The site on the large ribosomal subunit protein uL29 from Berkelbacteria bacterium posed a problem of mixed chemistry. Its helices and adjoining loop set aromatic and aliphatic side chains among charged ones, so a binder had to cover oily surface without leaving polar groups buried and unpaired. The binder was a nanobody, numbered here sequentially along its chain. All structures and binding effects below were computed, not measured.

Target sequence: MSQSNKFLTSIRKYDPKKLTEEIGKRNEAIRTLRFDLGFGTVSSLKDLRVARRELAQLKTVLKEKSLAETK

Starting nanobody: QVQLQESGGGLVQAGGSLRLSCAASGNTSGITRTGWYRQAPGKERELVASISGPSDTNYADSVKGRFTISRDNAKNTVYLQMNSLKPEDTAVYYCAAIQKNRLLGSGGLIDAKLYWGQGTQVTVSS

The two are predicted to dock like this:
Amino acid sequence: MSQSNKFLTSIRKYDPKKLTEEIGKRNEAIRTLRFDLGFGTVSSLKDLRVARRELAQLKTVLKEKSLAETK
Amino acid sequence: QVQLQESGGGLVQAGGSLRLSCAASGNTSGITRTGWYRQAPGKERELVASISGPSDTNYADSVKGRFTISRDNAKNTVYLQMNSLKPEDTAVYYCAAIQKNRLLGSGGLIDAKLYWGQGTQVTVSS
């Protein structure tokens, strides 16, 4: 919980361009980690859970800033 | 920024052997698993073998007992020794590598990237 709150607080400071870049990194990592699971690398399960949580948080913050960016 | 270069493909008669090499270059720190995939015309790409450590290997059922994957860490090279080759082993063989590095400023996220080589043709004639 406290690590998730620290991440959320940090990314709220990001501009939309940075948020979009960070979303891209999570999507690539998720795809790669799912591929690595196909090799049998079970340690990727923890990494996947973290990546999915951070992706959701990044998308939420980007949506919030998109509403503020209506010009 | 990892480049993978395959070599060792070619034409061989059924029953013969080939040794494929996959040399990694660039920023190779954090490569945790390297594997070989193959794709025959009109078929999906399929896993052949992968390695992360000396006793952490996987093989497709169709190649068990005939193919051996190994790694030379000093050369950043992974080998696929292919023995008792059959016409159905004919395919383009691709090397793939997984690189994991810590992503700074995140909640402990691993930056995971997948790299592919350009492929090397293996043709097994009857």

In the starting model, the binder's Y37, L47, S50, I98, L114 and W116 gathered around target F35 and F39, while its R33 and K100 formed salt bridges with target D36. Each mutant was built on the parent, the best design up to that point.

## Mutant 1: S106Q/I110L

In the binder's CDR3, S106 had grazed target F7 and R26, and I110 had rested against target D47. All told, the S106Q/I110L variant was predicted to bind more strongly, and it became the parent.

L110 kept the same partner, and Q106 found no lasting one. Binder S50 gained a hydrogen bond to the target F39 backbone, while R33 lost its salt bridge, so the benefit may have been indirect.

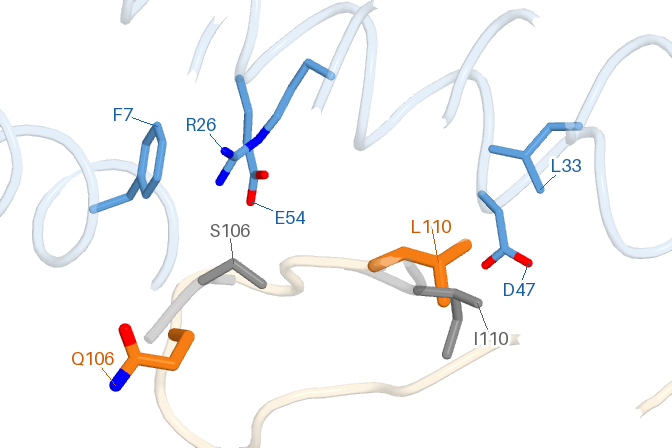
I110L and S106Q near target F7, R26 and D47, with old side chains gray, new ones orange and target residues blue. Here and below, any dashes link polar atoms that lie close in one sampled model; the text follows the consensus of the predictions, so the two can differ.

## Mutant 2: N58S/G107L/L110F

N58 in CDR2 had hydrogen-bonded to the target F39 backbone. In CDR3, G107 had lacked a stable partner and L110 had met target D47. Carrying N58S/G107L/L110F, the nanobody was predicted to be a weaker binder than the parent.

Binder positions 50 and 58 both lost their bonds to F39, a plausible cost, and the enlarged CDR3 residues only skimmed the target.

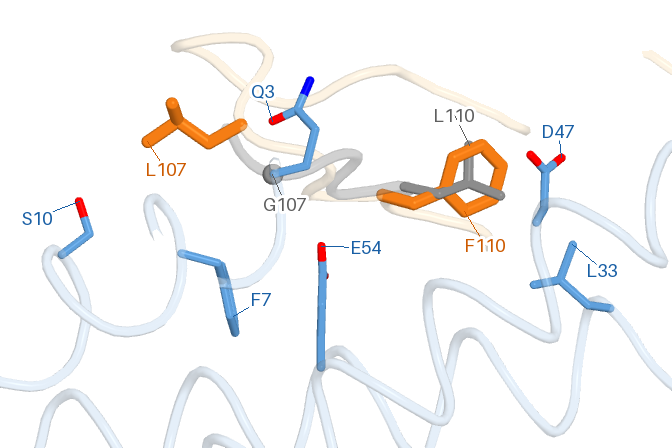
L110F and G107L with target Q3, D47 and E54.

## Mutant 3: Q106S/L109G

In CDR3, Q106 had been free of the target and L109 had leaned on target R26. The prediction placed Q106S/L109G above the parent, and both edits were kept.

The restored S106 and the G107 backbone hydrogen-bonded to target E54, and binder L103 took over at R26. G109 merely brushed target V50, suggesting that glycine helped by letting the loop resettle.

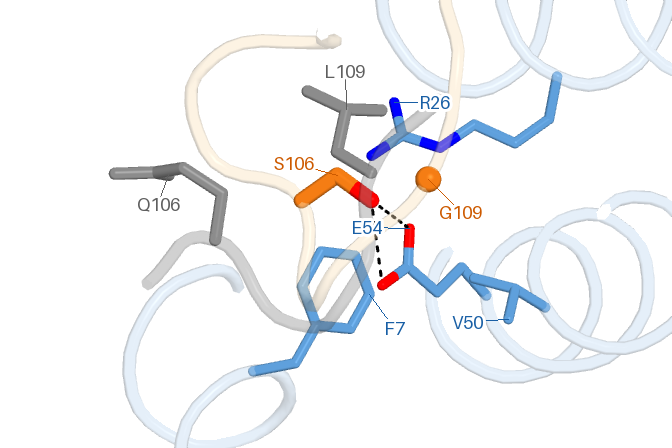
Q106S and L109G with target R26, V50 and E54.

## Mutant 4: S50Y/G105L

S50 in CDR2 had lain against target F39, and G105 in CDR3 had lightly met target F7, Y14 and R26. The modelled S50Y/G105L complex held less tightly than the parent's.

Y50 still contacted F39, but L105 made no lasting contact. The loop may have needed glycine's flexibility, although neither edit was tested alone.

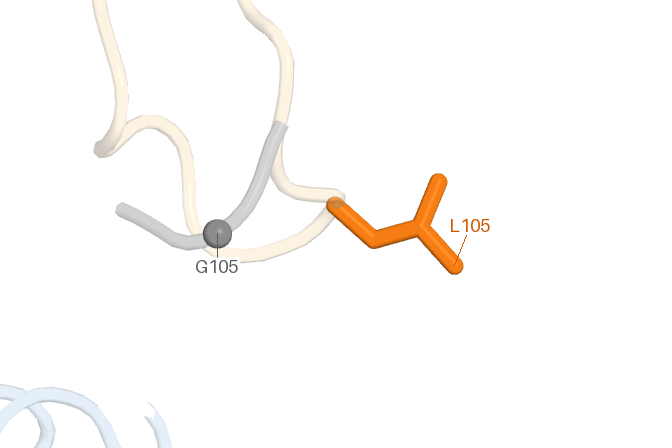
G105L, with the old binder laid onto the new pose and no target residue close enough to draw.

## Mutant 5: S50A/G105Y

The same binder positions changed again, S50 beside target F39 and G105 near target F7, Y14 and R26. With S50A/G105Y, the complex was expected to form less readily.

Neither new residue engaged the target, and binder R33 came away from F39. Poorer coverage of that ring may have contributed.

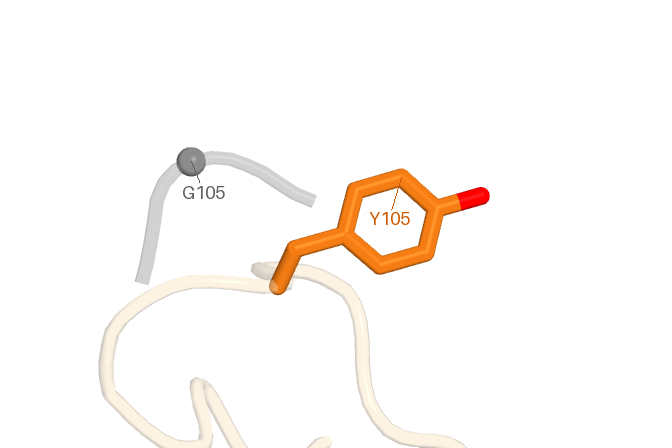
G105Y, with the old binder superposed on the new pose and no target residue within drawing range.

## Mutant 6: G107R/G108V/G109R

In this CDR3 glycine run, the G107 backbone had bonded to target E54, and G108 and G109 had skimmed target V50. Overall, G107R/G108V/G109R was predicted to bind more weakly.

R107 reached target Q3 and V108 settled on V50, but R109 went unpartnered, the backbone bond disappeared and the binder shifted. Side chains probably disturbed a loop shape that glycines allowed.

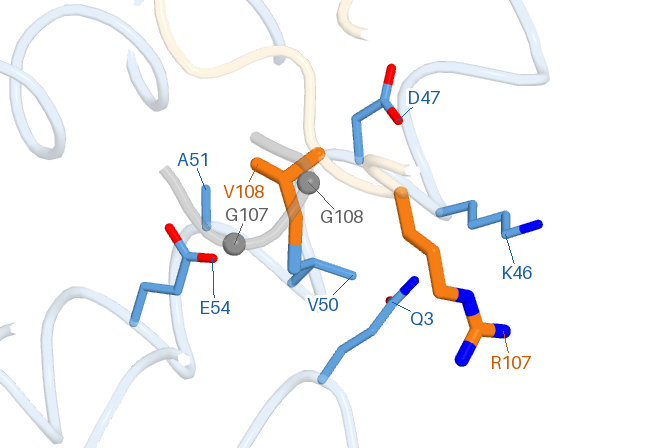
G107R and G108V with target Q3, V50 and E54, the old binder laid onto the new pose.

## Mutant 7: S50T/L103S

Binder S50 had contacted target F39, and L103 in CDR3 had lain along target R26. Carrying S50T/L103S, the nanobody was predicted to bind about as well as the parent, which was retained.

Both contacts vanished and the pose moved. New salt bridges from binder K100 and R102 to target D47 may have offset these and other losses.

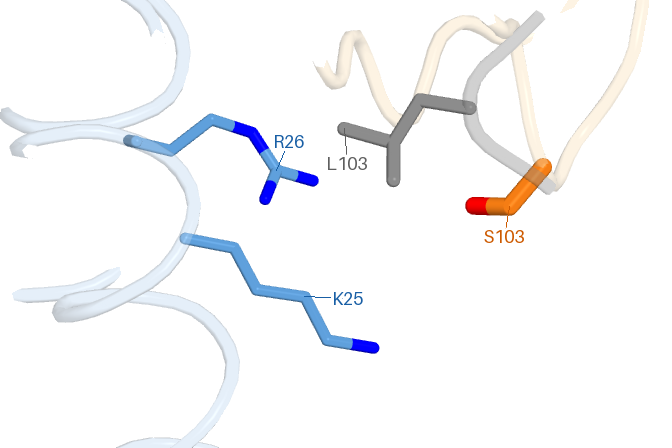
L103S with target K25 and R26.

## Mutant 8: T34L/L110V/A112V

T34 in CDR1 had made no stable contact. In CDR3, L110 had met target D47, and A112 had sat against target A29, T32 and L33, its backbone bonded to T32. Computation put T34L/L110V/A112V above the parent, and all three edits were carried forward.

V110 added target L33, V112 kept its neighbours without the backbone bond, and L34 grazed target F39. Binder R33 gave up its salt bridge and bonded to the target G40 backbone, while S50 bonded to that of F39. The compact valines may have suited the nonpolar helix face, but no edit could be credited alone.

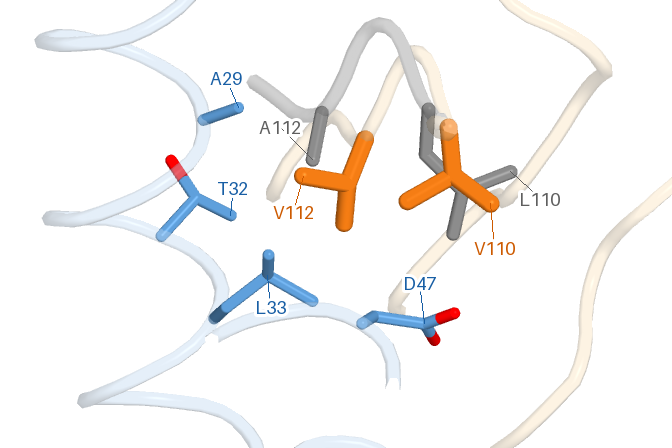
A112V and L110V with target A29, T32, L33 and D47.

## Mutant 9: L34G/G105S/G107F

Binder L34 had grazed target F39, G105 had brushed target F7, Y14 and R26, and G107 had bonded to target E54. The L34G/G105S/G107F complex was computed to be less tight than the parent's.

S105 gained hydrogen bonds to target E22 and R26, and F107 spread over target Q3, K6 and F7. However, binder R33 and N58 lost their bonds to the target backbone at G40 and F39, which may have mattered more.

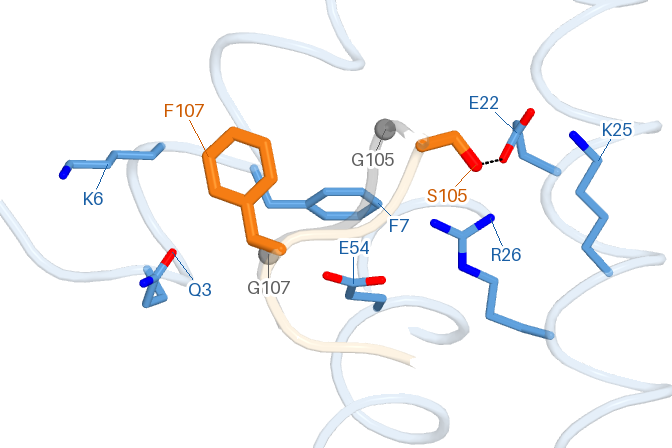
G107F and G105S with target Q3, K6, F7, E22, R26 and E54.

## Mutant 10: G35L/N58T/I98Y

Binder G35 in CDR1 had scarcely reached target F39, N58 had bonded to that residue's backbone, and I98 in CDR3 had contacted target F35, D36 and F39. After G35L/N58T/I98Y, the complex was expected to form far less readily.

L35 met both target rings, but Y98 and framework Y37 lost F39, and T58 lacked the hydrogen bond. Added bulk probably crowded the ring's seat.

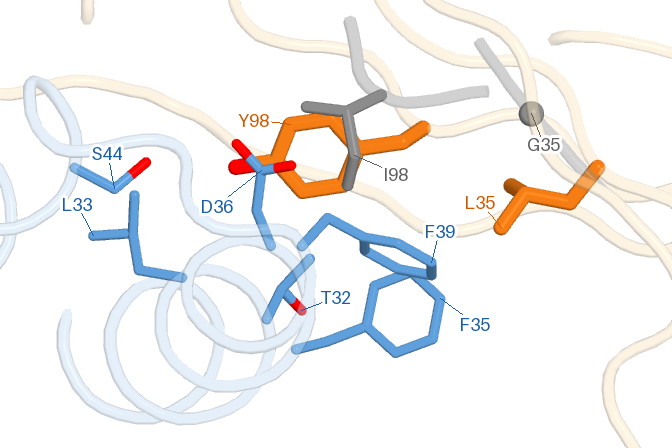
I98Y and G35L with target T32, F35, D36 and F39.

## Mutant 11: G35D/K113R

Binder G35 had bordered target F39, and K113 in CDR3 had just reached target T32. Taken together, G35D/K113R made predicted binding far weaker.

D35 grazed target F35, R113 grazed target E28, and binder Y37 parted from F39. A carboxylate shielded from water beside aromatic rings was the likelier liability.

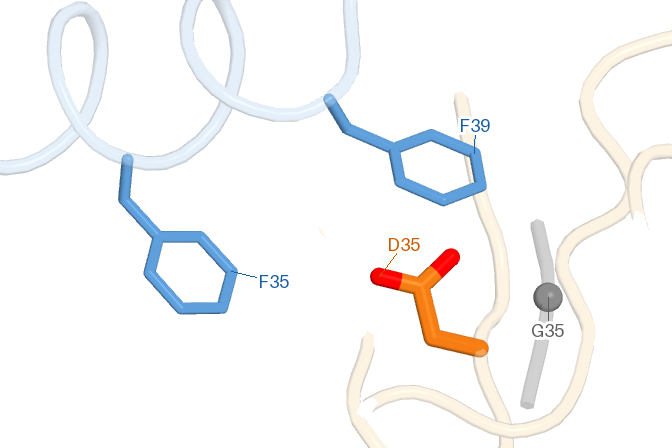
G35D with target F35 and F39.

## Mutant 12: N58D/G107F

Binder N58 had bonded to the target F39 backbone and rested on G40, while binder G107 had bonded to target E54. With N58D/G107F, the nanobody was predicted to be a far weaker binder than the parent.

F107 kept its backbone bond and again covered target Q3, K6 and F7, but binder positions 33, 50 and 58 all lost their bonds to the target backbone. Aspartate lacks asparagine's amide donor, which may have unsettled that network.

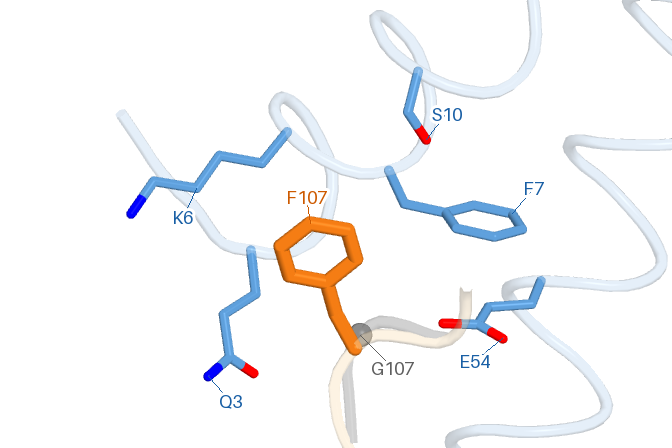
G107F with target Q3, K6, F7 and E54.

## Mutant 13: G105L/V112M

In CDR3, G105 had skimmed target F7, Y14 and R26, and V112 had fitted against target A29, T32 and L33. Modelling placed G105L/V112M far below the parent.

M112 kept those neighbours and the L105 backbone bonded to R26, yet binder Y37 left target F39 and R33 left target G40. The longer methionine may have wedged the surfaces apart, though G105L had also featured in an earlier loss.

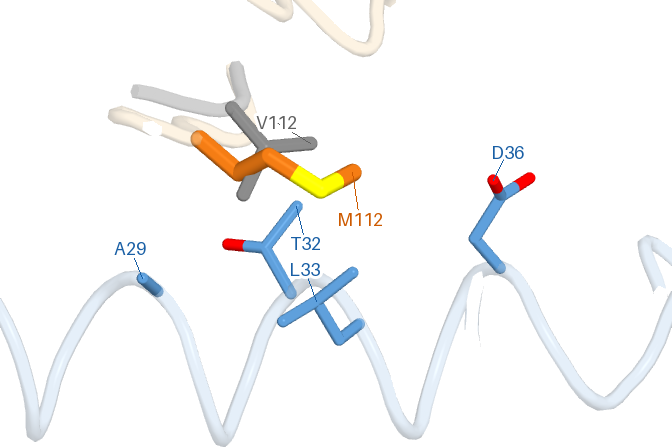
V112M with target A29, T32, L33 and D36.

## Mutant 14: S50R/G109I

Binder S50 had touched target F39 and bonded to its backbone, and G109 had brushed target V50. The modelled S50R/G109I complex was far looser than the parent's.

R50 kept serine's contacts and added a salt bridge to target D36 and a hydrogen bond to T41, while I109 only grazed target D47. Binder R33 lost its hold on target F39 and G40, suggesting that the arginines competed for space.

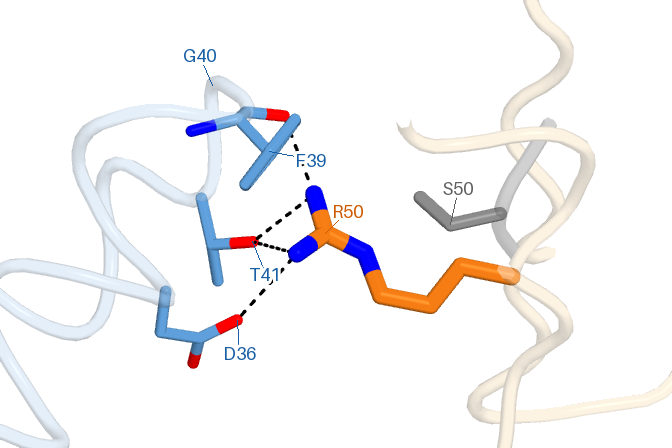
S50R with target D36, F39, G40 and T41.

## Mutant 15: L34T/K100R

Binder L34 had lightly met target F39. K100 in CDR3 had formed salt bridges with target D36 and D47 and a hydrogen bond with S44. Given L34T/K100R, the complex was predicted to form less readily.

Both replacements kept the same partners, so the contacts did not explain the loss.

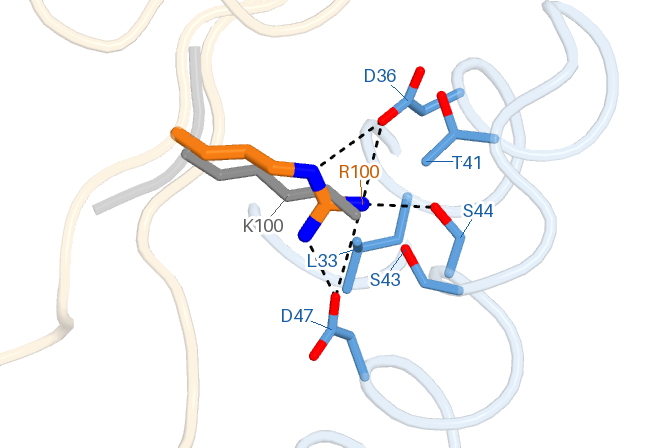
K100R with target D36, S44 and D47.

## Mutant 16: G35S/S50N/G107V

Binder G35 and S50 had flanked target F39, the serine bonding to its backbone, and G107 had bonded to target E54. In sum, G35S/S50N/G107V was computed to bind far more weakly.

V107 added target Q3 and F7, but S35 had no stable contact, N50 lost the hydrogen bond, and binder R33 withdrew from target F39 and G40. Gains at the rim apparently could not repay losses at the centre.

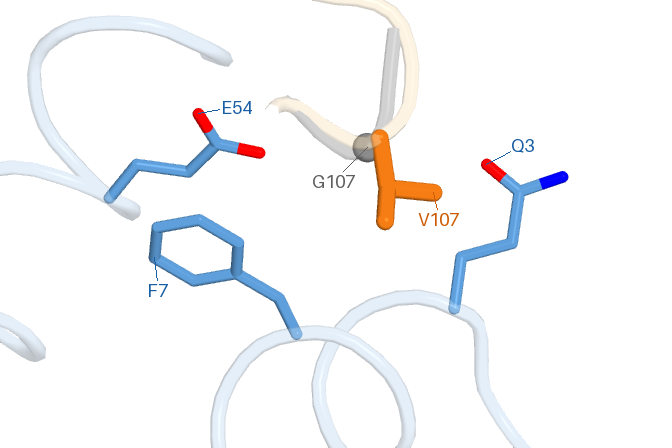
G107V with target Q3, F7 and E54.

## Mutant 17: S50H/S106V

Both binder serines had made hydrogen bonds, S50 to the target F39 backbone and S106 to target E54. Bearing S50H/S106V, the nanobody was expected to be a far weaker binder than the parent.

H50 only brushed target F39 and T41, and V106 lay against target K6, F7 and S10. Both hydrogen bonds were gone, and the new nonpolar contact was probably a poor substitute.

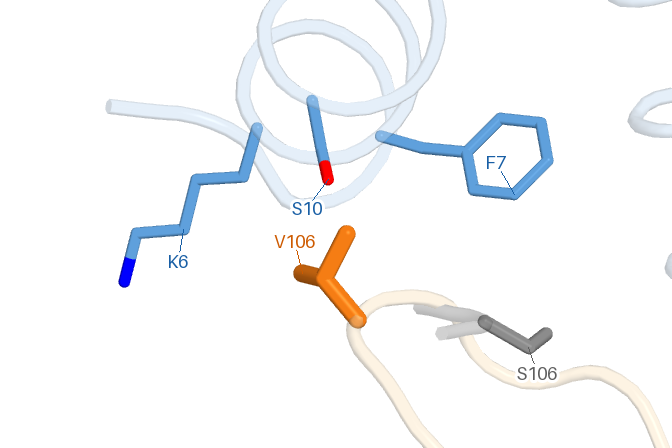
S106V with target K6, F7 and S10, the old binder laid onto the new pose.

## Mutant 18: L34Y/S50D/I98V

Binder L34 had grazed target F39, S50 had bonded to its backbone, and I98 had spanned target F35, D36 and F39. The prediction put L34Y/S50D/I98V far below the parent.

Y34 had no lasting partner, D50 touched F39 without the bond, and V98 retained only D36. Losing contact with both rings while placing a charge beside one probably contributed.

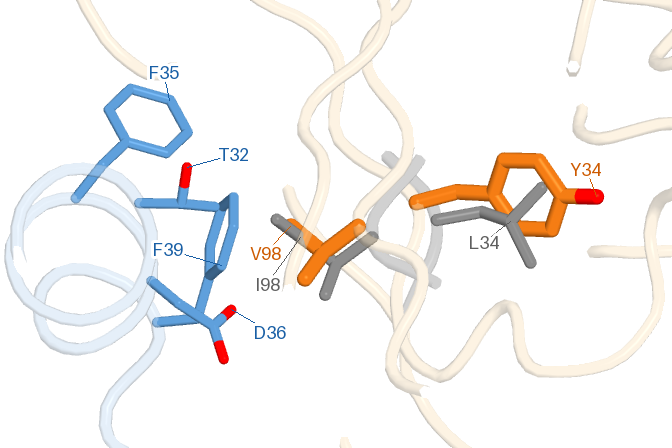
I98V and L34Y with target T32, F35, D36 and F39.

## What the predictions favored

Mutant 8 was the best design overall. It differed from the start by T34L/L109G/I110V/A112V and was predicted to bind far better, with a confidently modelled interface.

Final nanobody: QVQLQESGGGLVQAGGSLRLSCAASGNTSGITRLGWYRQAPGKERELVASISGPSDTNYADSVKGRFTISRDNAKNTVYLQMNSLKPEDTAVYYCAAIQKNRLLGSGGGVDVKLYWGQGTQVTVSS

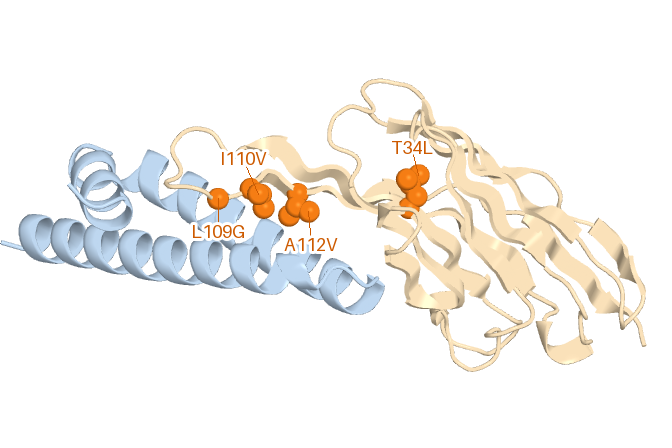
The final complex, with the target pale blue, the binder pale orange and side chains that differ from the start as orange spheres.

The predictions favored a nonpolar seat for target F35 and F39, built from binder Y37, L47, A96, I98, L114 and W116, with G35 leaving room. At its edge, they favored hydrogen bonds from binder R33, S50 and N58 to the target backbone at F39 and G40. In CDR3, the preferred design set K100 between target D36 and D47, L103 on target R26, and compact valines at 110 and 112 around target L33. Its glycine-rich loop presented the S106 hydroxyl and G107 backbone to target E54.

Because edits came in groups, these preferences remained inferences. The predictions disfavored mutants with a side chain at binder position 35, bulk or charge at 50, a replacement for N58, or substitutions for the glycines at 105, 107 and 109. Neither extra contact near the target's N terminus nor a salt bridge from binder R33 to target D36 rescued predicted binding once the grip on target F39 and G40 had loosened.